Reshaping an antibody against a mycobacterial FCD domain protein

Our starting design is an antibody Fv that lies across the helices of its target, an FCD domain protein from Mycobacterium.

The target sequence: MLPLTRQDIHDIFWLQATIATELAATATDLITDAEIDELEHLNEELAAAVGSGDTEAIASAEFAFHRVFNQASGRIKLAFFLLHAARYMPALVYAADPDWGAAAVANHRQLISALRSRDKAAVLEHTTWQFTDGAERLIQKLERTGIWR

The starting design: VH: EVQLQESGPSLVKPSQTLSLTCSVTGDSIWFYPWSWIRKFPGNKLEYMGYIIIFDFTYYHPSLKSRISITRDTSKNQYYLQLNSVTTEDTATYYCARNQLKYWGQGTSVTVSS VL: DIVLTQSPATLSVTPGDSVSLSCRASQSIEILLHWYQQKSHESPRLLIKYASELLSGIPSRFSGSGSGTDFTLSINSVETEDFGMYFCQQDYSSDRTFGGGTKLEIK

A model of the two together, with the target as the first chain:
Amino acid sequence: MLPLTRQDIHDIFWLQATIATELAATATDLITDAEIDELEHLNEELAAAVGSGDTEAIASAEFAFHRVFNQASGRIKLAFFLLHAARYMPALVYAADPDWGAAAVANHRQLISALRSRDKAAVLEHTTWQFTDGAERLIQKLERTGIWR
Amino acid sequence: EVQLQESGPSLVKPSQTLSLTCSVTGDSIWFYPWSWIRKFPGNKLEYMGYIIIFDFTYYHPSLKSRISITRDTSKNQYYLQLNSVTTEDTATYYCARNQLKYWGQGTSVTVSS
Amino acid sequence: DIVLTQSPATLSVTPGDSVSLSCRASQSIEILLHWYQQKSHESPRLLIKYASELLSGIPSRFSGSGSGTDFTLSINSVETEDFGMYFCQQDYSSDRTFGGGTKLEIK
């Protein structure tokens, strides 16, 4: 068995944040209004799924949101590496946590607002938050289980 | 554990520049937003500003013309510079990491002649 | 510019009482509101994030509610260690404004 350590989780989220901020900086310049409208639609689907506790819909909407945003950069190789790194995230832990889902929906609205105004600094802030907040939440949940005695 | 510690002068004369350092241990300052907050006499808190990845900064509009927040990732430190201080800048200054779970202990700064 | 108005300014209670502290925003801030406690000679301590999410290690007698413009921090059965200042803070705009605070004091 190869359990993830606290350091492994920090490293994985560091890698995700590093790639994601590069994609986000480029996407701010290139993303179309139609793509921003699609992000808004997907975030409304996520909000509804969080409200109903539909874990499959939560996971699906979250994945689709990030795929649209990351692909808007046109940086295909970096987007593939980010997708690979994201496979270490236990999607069901995220989807089963309504507090995490509510915070994510709120952050996505801030990100969408920043994209509409082409405010690159705000885009980067809300992109990095997803990974730093996610790492802290995941570590906290794993500490509660006692897996790191 | 993430720990933050403010350092700098406790007394500054009017019209001078207040310069403070926040030293961070237990995590790199690269990704997180790093903030300066001050508490005035009378228990009012003001969010002065913060610095994020790639050195973008946000400043409170009332301070925008005289505040600078910078960082040195090689020293794992970030800095506050507040120009042209007056007695109204007398406060306890805190460094903190967003979402403000981690705070320094605070440093009291008095502006007087 | 988002203004947060906290009321009451001072709340005097006896240990064991249950209390509610109010924070009202000048515009909708969704759930992007955080609550802090500051005791004498201490740094602020984050109690609740995103209006209602209680931080690990904070006693369960604390709870938060609200969205949009009206927010409440509740303390069920106040204990002697709870006296001090309470601040709300919005995370909706980059200004990240604090409220004016509520002082919780012993009657």

Nothing here is measured; every structure and outcome is computed. Numbering runs sequentially along each chain, without an antibody numbering scheme.

The heavy chain sets hydrophobic side chains against target Trp14, Ala121 and Leu124. The light chain covers target Ala102, Ala106 and Trp129, and both chains form salt bridges. Each mutant is compared with the parent sequence, meaning the best design so far.

Light-chain Ile29 has no lasting contact with the target. Would an I29V mutant be preferred over the parent sequence? No, the parent is predicted to bind better. Valine makes no lasting contact either, so the interface offers no explanation.

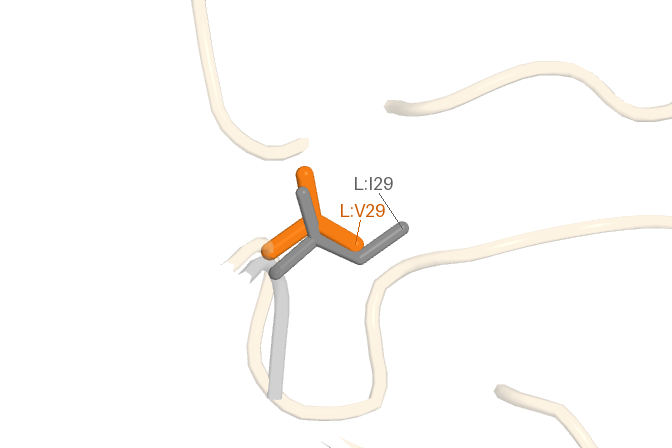
Light-chain I29V is shown with the old side chain gray and the new one orange; target residues, blue in the close-ups, are too distant to appear here. Each close-up shows one of several predicted models, with close polar atoms joined by dashes; the description keeps to bonds found in a majority of the models.

Heavy-chain Tyr32 rests on target Thr132, light-chain Glu30 pairs with target Arg109, and light-chain Tyr92 meets target Gln110 through packing and a backbone hydrogen bond. Is heavy-chain Y32N with light-chain E30D/Y92N bad news for binding? No, predicted binding rises, and this becomes the parent sequence.

Heavy-chain Asn32 adds a hydrogen bond to target Thr132, light-chain Asp30 keeps the salt bridge, and light-chain Asn92 only grazes target Gln110. Heavy-chain Pro33, Tyr50 and Ile52 also gain contacts with target Glu125, Ala121 and Leu124, respectively. An amide plausibly suits the threonine hydroxyl, but no single swap can claim the gain.

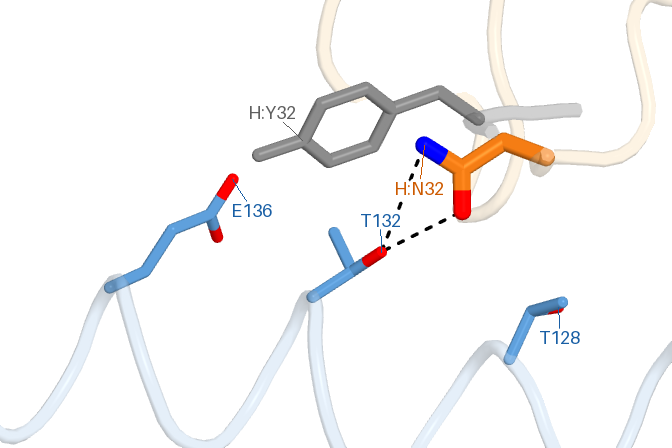
Heavy-chain Y32N is shown with target Thr128, Thr132 and Glu136.

Heavy-chain Phe31 covers target Trp14, Ala17 and Thr18, and light-chain Leu32 touches target Ala106 and Gln110. Light-chain Asp91 has a backbone hydrogen bond with that glutamine and lies near target Glu125. Does heavy-chain F31N with light-chain L32I/D91E improve binding? No, predicted binding is far worse. The mutant cannot be placed reliably on the target. Lost hydrophobic cover or greater repulsion between acids could contribute.

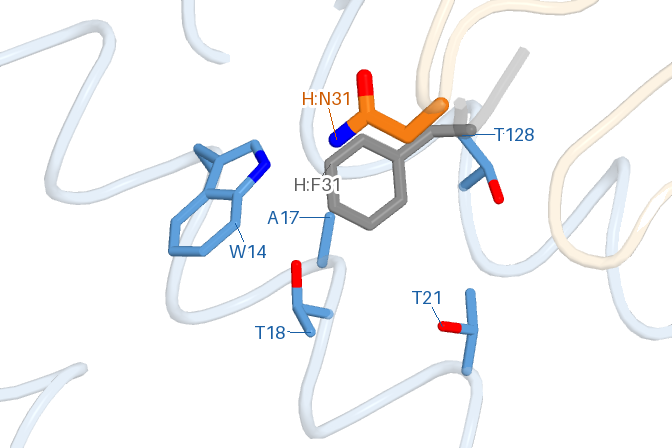
Heavy-chain F31N is shown with target Trp14, Ala17, Thr18, Thr21 and Thr128.

Heavy-chain Pro33 leans on target Glu125. Would P33G be preferred? No, the parent sequence is expected to bind far better. Glycine has no steady contact, and heavy-chain Tyr50 loses its hydrogen bond to the backbone of target Ala121. Proline probably both supplies packing and stiffens the loop.

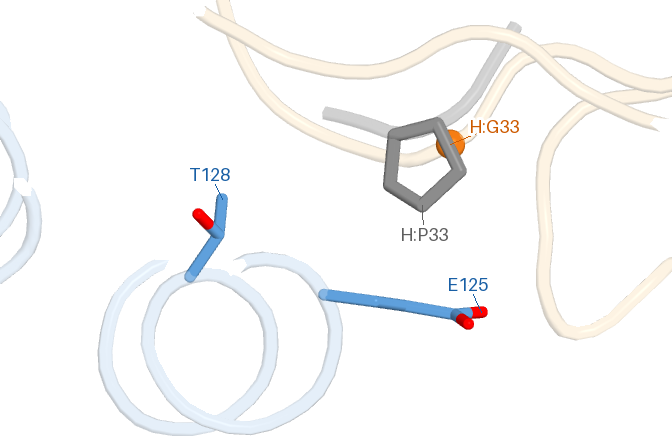
Heavy-chain P33G is shown with target Glu125 and Thr128.

Heavy-chain Phe54 now lies against target Thr21, Glu22, Ala25 and Leu124. Is F54V bad news? Yes, predicted binding suffers greatly. No dependable bound arrangement emerges. A short, branched side chain may be unable to span this patch as a flat ring does.

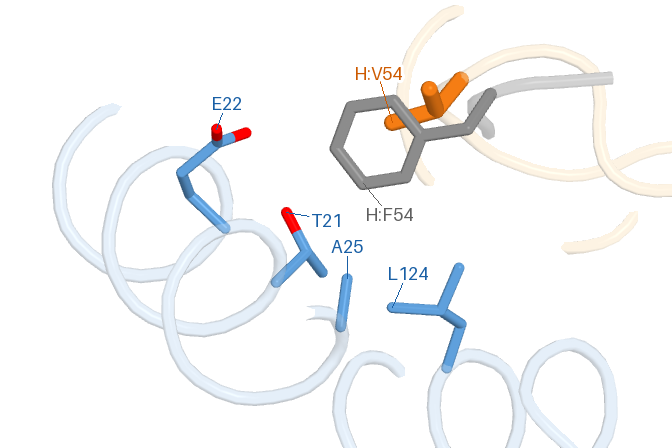
Heavy-chain F54V is shown with target Thr21, Glu22, Ala25 and Leu124.

Heavy-chain Tyr50 hydrogen-bonds to target Ala121 and Glu125. Light-chain Asp30 pairs with target Arg109, and light-chain Glu53 with target Arg137, though it sits beside the target's like-charged Asp99. Does heavy-chain Y50T with light-chain D30S/E53Y help? No, modelled binding is far worse. The mutant's placement is uncertain, but giving up these hydrogen bonds and charge pairs together is a likely cause.

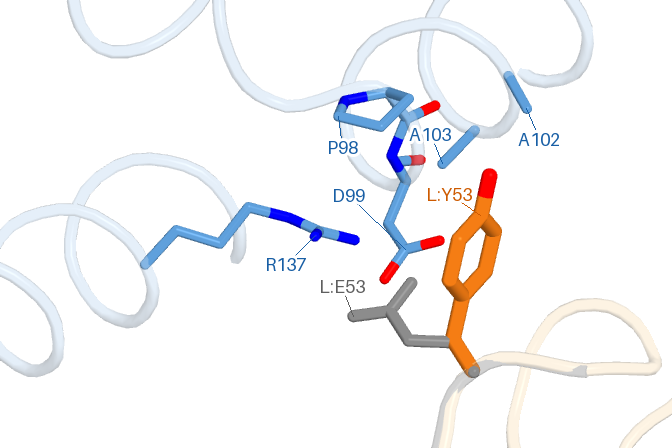
Light-chain E53Y, overlaid on the parent's bound position, is shown with target Pro98, Asp99, Ala102, Ala103 and Arg137.

Heavy-chain Lys101 just brushes target Glu136 and Gln140. Would K101N engage the target better? No, the parent sequence has the stronger predicted binding. Asparagine still skims the glutamate, so perhaps the lysine's charge offers useful attraction at a distance.

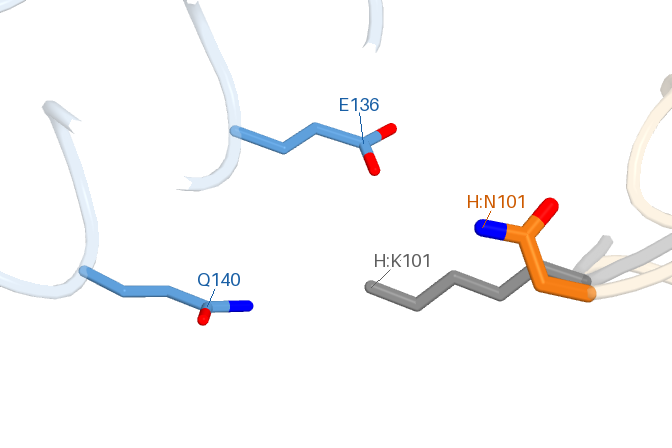
Heavy-chain K101N is shown with target Glu136 and Gln140.

Heavy-chain Ile53 sits on target Thr21 and Leu124, and light-chain Leu32 on target Ala106 and Gln110. Is heavy-chain I53V with light-chain L32V bad news? No, computed binding improves, and both swaps carry forward. Heavy-chain Val53 keeps its partners, light-chain Val32 keeps only the glutamine, and heavy-chain Tyr50 gains packing against target Ala121. Smaller side chains may let the surfaces settle together, though either swap could be responsible.

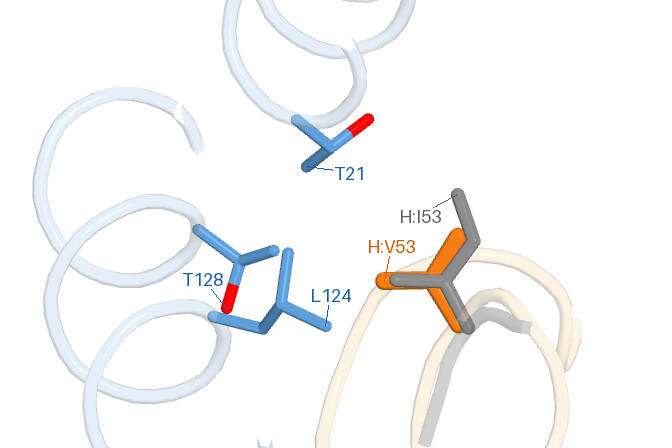
Heavy-chain I53V is shown with target Thr21, Leu124 and Thr128.

Heavy-chain Arg97 forms a salt bridge with target Glu136. Does R97K strengthen binding? No, predicted binding stays about the same, and arginine remains. Lysine loses the bridge and merely grazes target Thr132, while some packing elsewhere on target Thr132 and Trp129 disappears. The contacts do not explain why this costs so little.

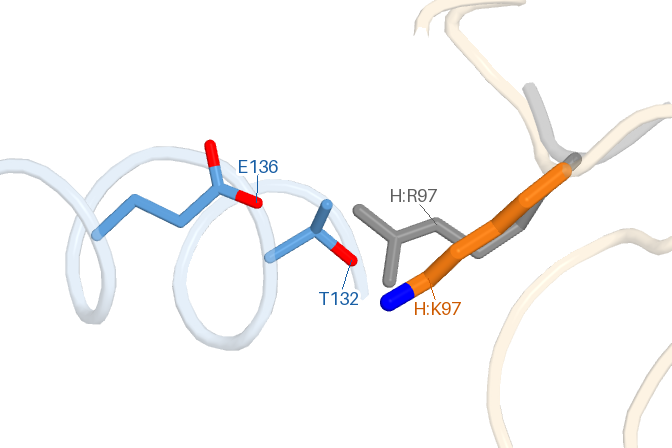
Heavy-chain R97K is shown with target Thr132 and Glu136.

Heavy-chain Phe56 lies over target Lys120, Ala121 and Leu124. Would F56Y be preferred? Yes, it is predicted to bind better and becomes the parent sequence. Tyrosine touches the same residues, so the contacts reveal no cause. Its hydroxyl may suit the polar surroundings of the lysine while its ring preserves the packing.

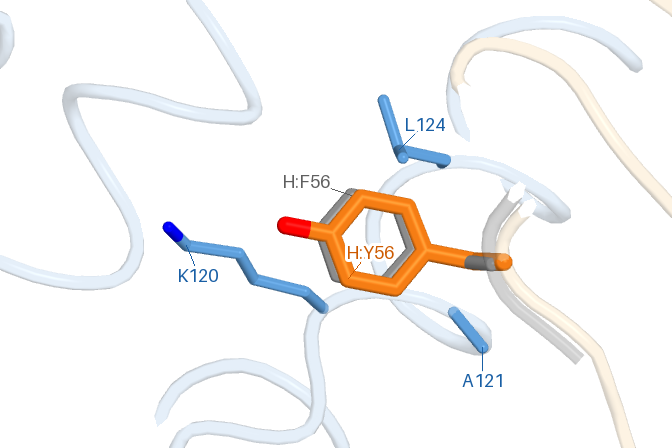
Heavy-chain F56Y is shown with target Lys120, Ala121 and Leu124.

Heavy-chain Phe54 still spans target Thr21, Glu22, Ala25 and Leu124, while light-chain Asn92 hardly reaches target Gln110. Is heavy-chain F54H with light-chain N92Q bad news? No, the prediction is neutral, and the parent sequence stands. Histidine trades the packing for a hydrogen bond to target Glu22, and light-chain Gln92 makes a backbone hydrogen bond with target Gln110. These bonds, or keeping a flat ring, may offset the loss.

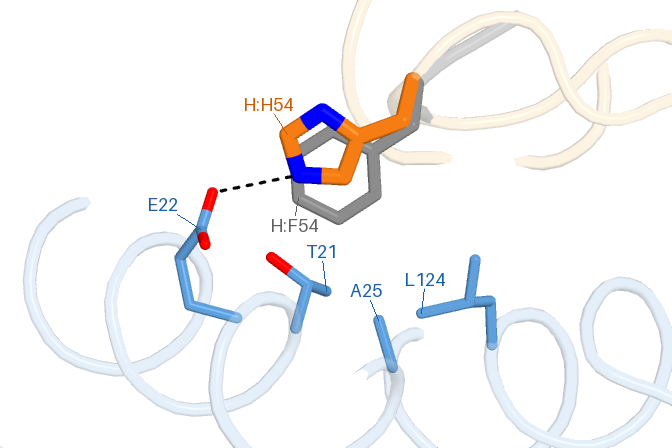
Heavy-chain F54H is shown with target Thr21, Glu22, Ala25 and Leu124.

Recall heavy-chain Phe31 on target Trp14, Ala17 and Thr18, and light-chain Asp91 by target Gln110 and Glu125. Light-chain Ser52 has no regular partner. Does heavy-chain F31I with light-chain S52K/D91S improve binding? No, computed binding is about level, so none is kept.

Heavy-chain Ile31 touches target Ala17 and Thr128, and light-chain Lys52 forms a salt bridge with target Asp99. Light-chain Ser91 keeps the backbone hydrogen bond without the repulsion, but light-chain Val32 loses its packing on target Gln110. Gains and losses may cancel.

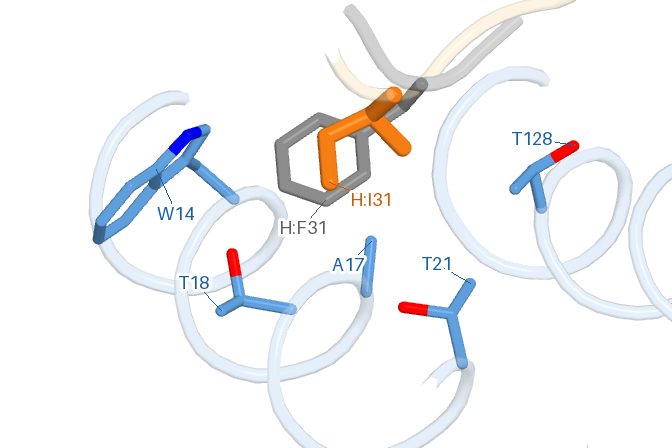
Heavy-chain F31I is shown with target Trp14, Ala17, Thr18, Thr21 and Thr128.

Return to heavy-chain Phe54, against target Thr21, Glu22, Ala25 and Leu124. Would F54I be preferred? No, the parent sequence is predicted to bind far better. Isoleucine scarcely reaches those residues, and heavy-chain Gln99 loses its packing on target Trp129. Taken with valine and histidine, this suggests that ring shape matters more here than hydrophobicity alone.

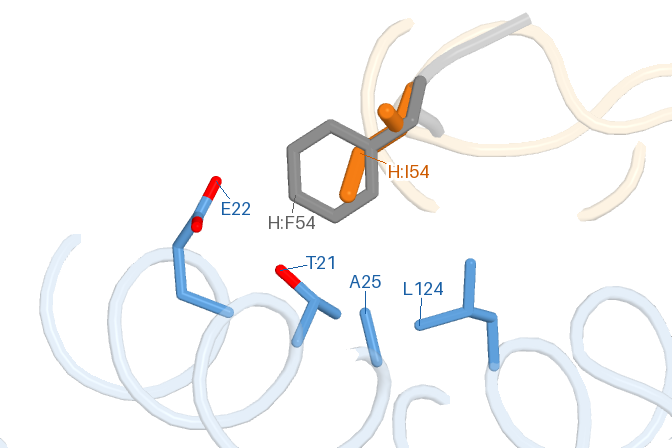
Heavy-chain F54I is shown with target Thr21, Glu22, Ala25 and Leu124.

Heavy-chain Ile52 contacts target Leu124 and Glu125, and light-chain Arg96 pairs with that glutamate. Is heavy-chain I52V with light-chain R96K bad news? No, expected binding hardly moves, and the parent sequence stays. Valine retains only the leucine contact, lysine preserves the salt bridge, and heavy-chain Tyr56 gains a hydrogen bond to target Lys120. Either positive side chain seems able to serve.

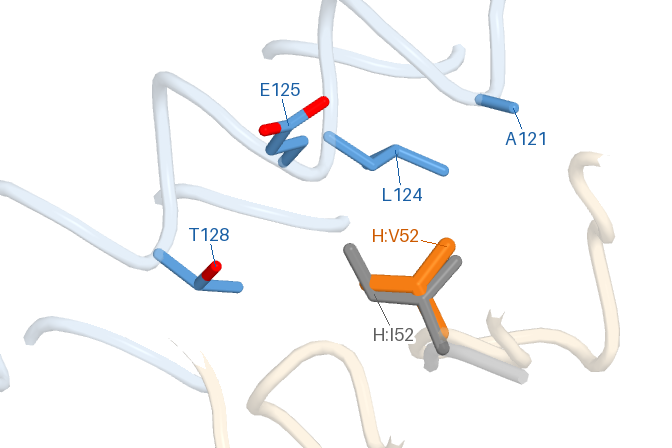
Heavy-chain I52V is shown with target Ala121, Leu124, Glu125 and Thr128.

Start again from heavy-chain Ile52 on target Leu124 and Glu125, and light-chain Asp91 by target Gln110 and Glu125. Does heavy-chain I52V with light-chain D91S help? No, predicted binding is about the same, and neither is adopted. Valine again loses the glutamate contact, while serine keeps the backbone hydrogen bond. Relief of repulsion may be small, or balanced by lost packing.

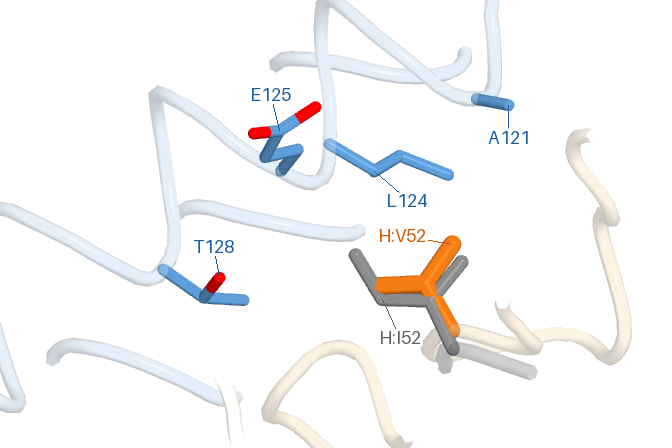
Heavy-chain I52V in this mutant is shown with target Ala121, Leu124, Glu125 and Thr128.

The best design overall carries heavy-chain Y32N/I53V/F56Y and light-chain E30D/L32V/Y92N. Its interface is modelled with confidence, and it is predicted to bind far better than the start.

Its sequence: VH: EVQLQESGPSLVKPSQTLSLTCSVTGDSIWFNPWSWIRKFPGNKLEYMGYIIVFDYTYYHPSLKSRISITRDTSKNQYYLQLNSVTTEDTATYYCARNQLKYWGQGTSVTVSS VL: DIVLTQSPATLSVTPGDSVSLSCRASQSIDIVLHWYQQKSHESPRLLIKYASELLSGIPSRFSGSGSGTDFTLSINSVETEDFGMYFCQQDNSSDRTFGGGTKLEIK

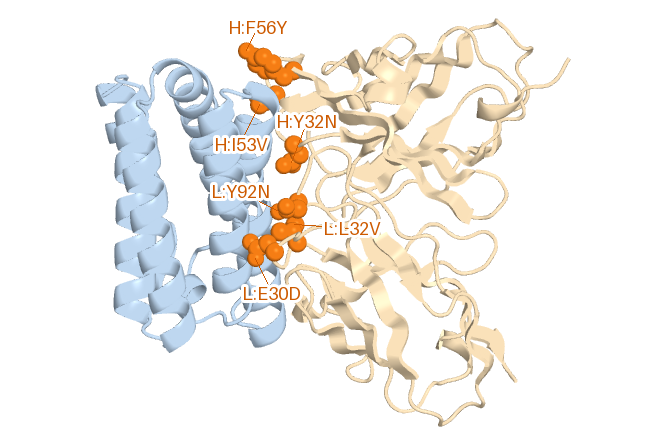
The whole final complex is shown with the target pale blue, the binder pale orange and the side chains that differ from the start as orange spheres.

So what does this target want? The predictions favor a flat ring at heavy-chain 54, proline at heavy-chain 33, tyrosine at heavy-chain 56 and lysine over asparagine at heavy-chain 101. With less certainty, since the swaps come in groups, they favor a hydrophobic residue at heavy-chain 31, asparagine at heavy-chain 32, and valine at heavy-chain 53 and light-chain 32.

Around that packing, the favored design meets target Glu125 with heavy-chain Tyr50 and a positive charge at light-chain 96, and target Arg109 and Arg137 with acids at light-chain 30 and 53. The predictions argue against branched aliphatic residues at heavy-chain 54, glycine at heavy-chain 33, valine at light-chain 29, and stripping away several polar partners at once.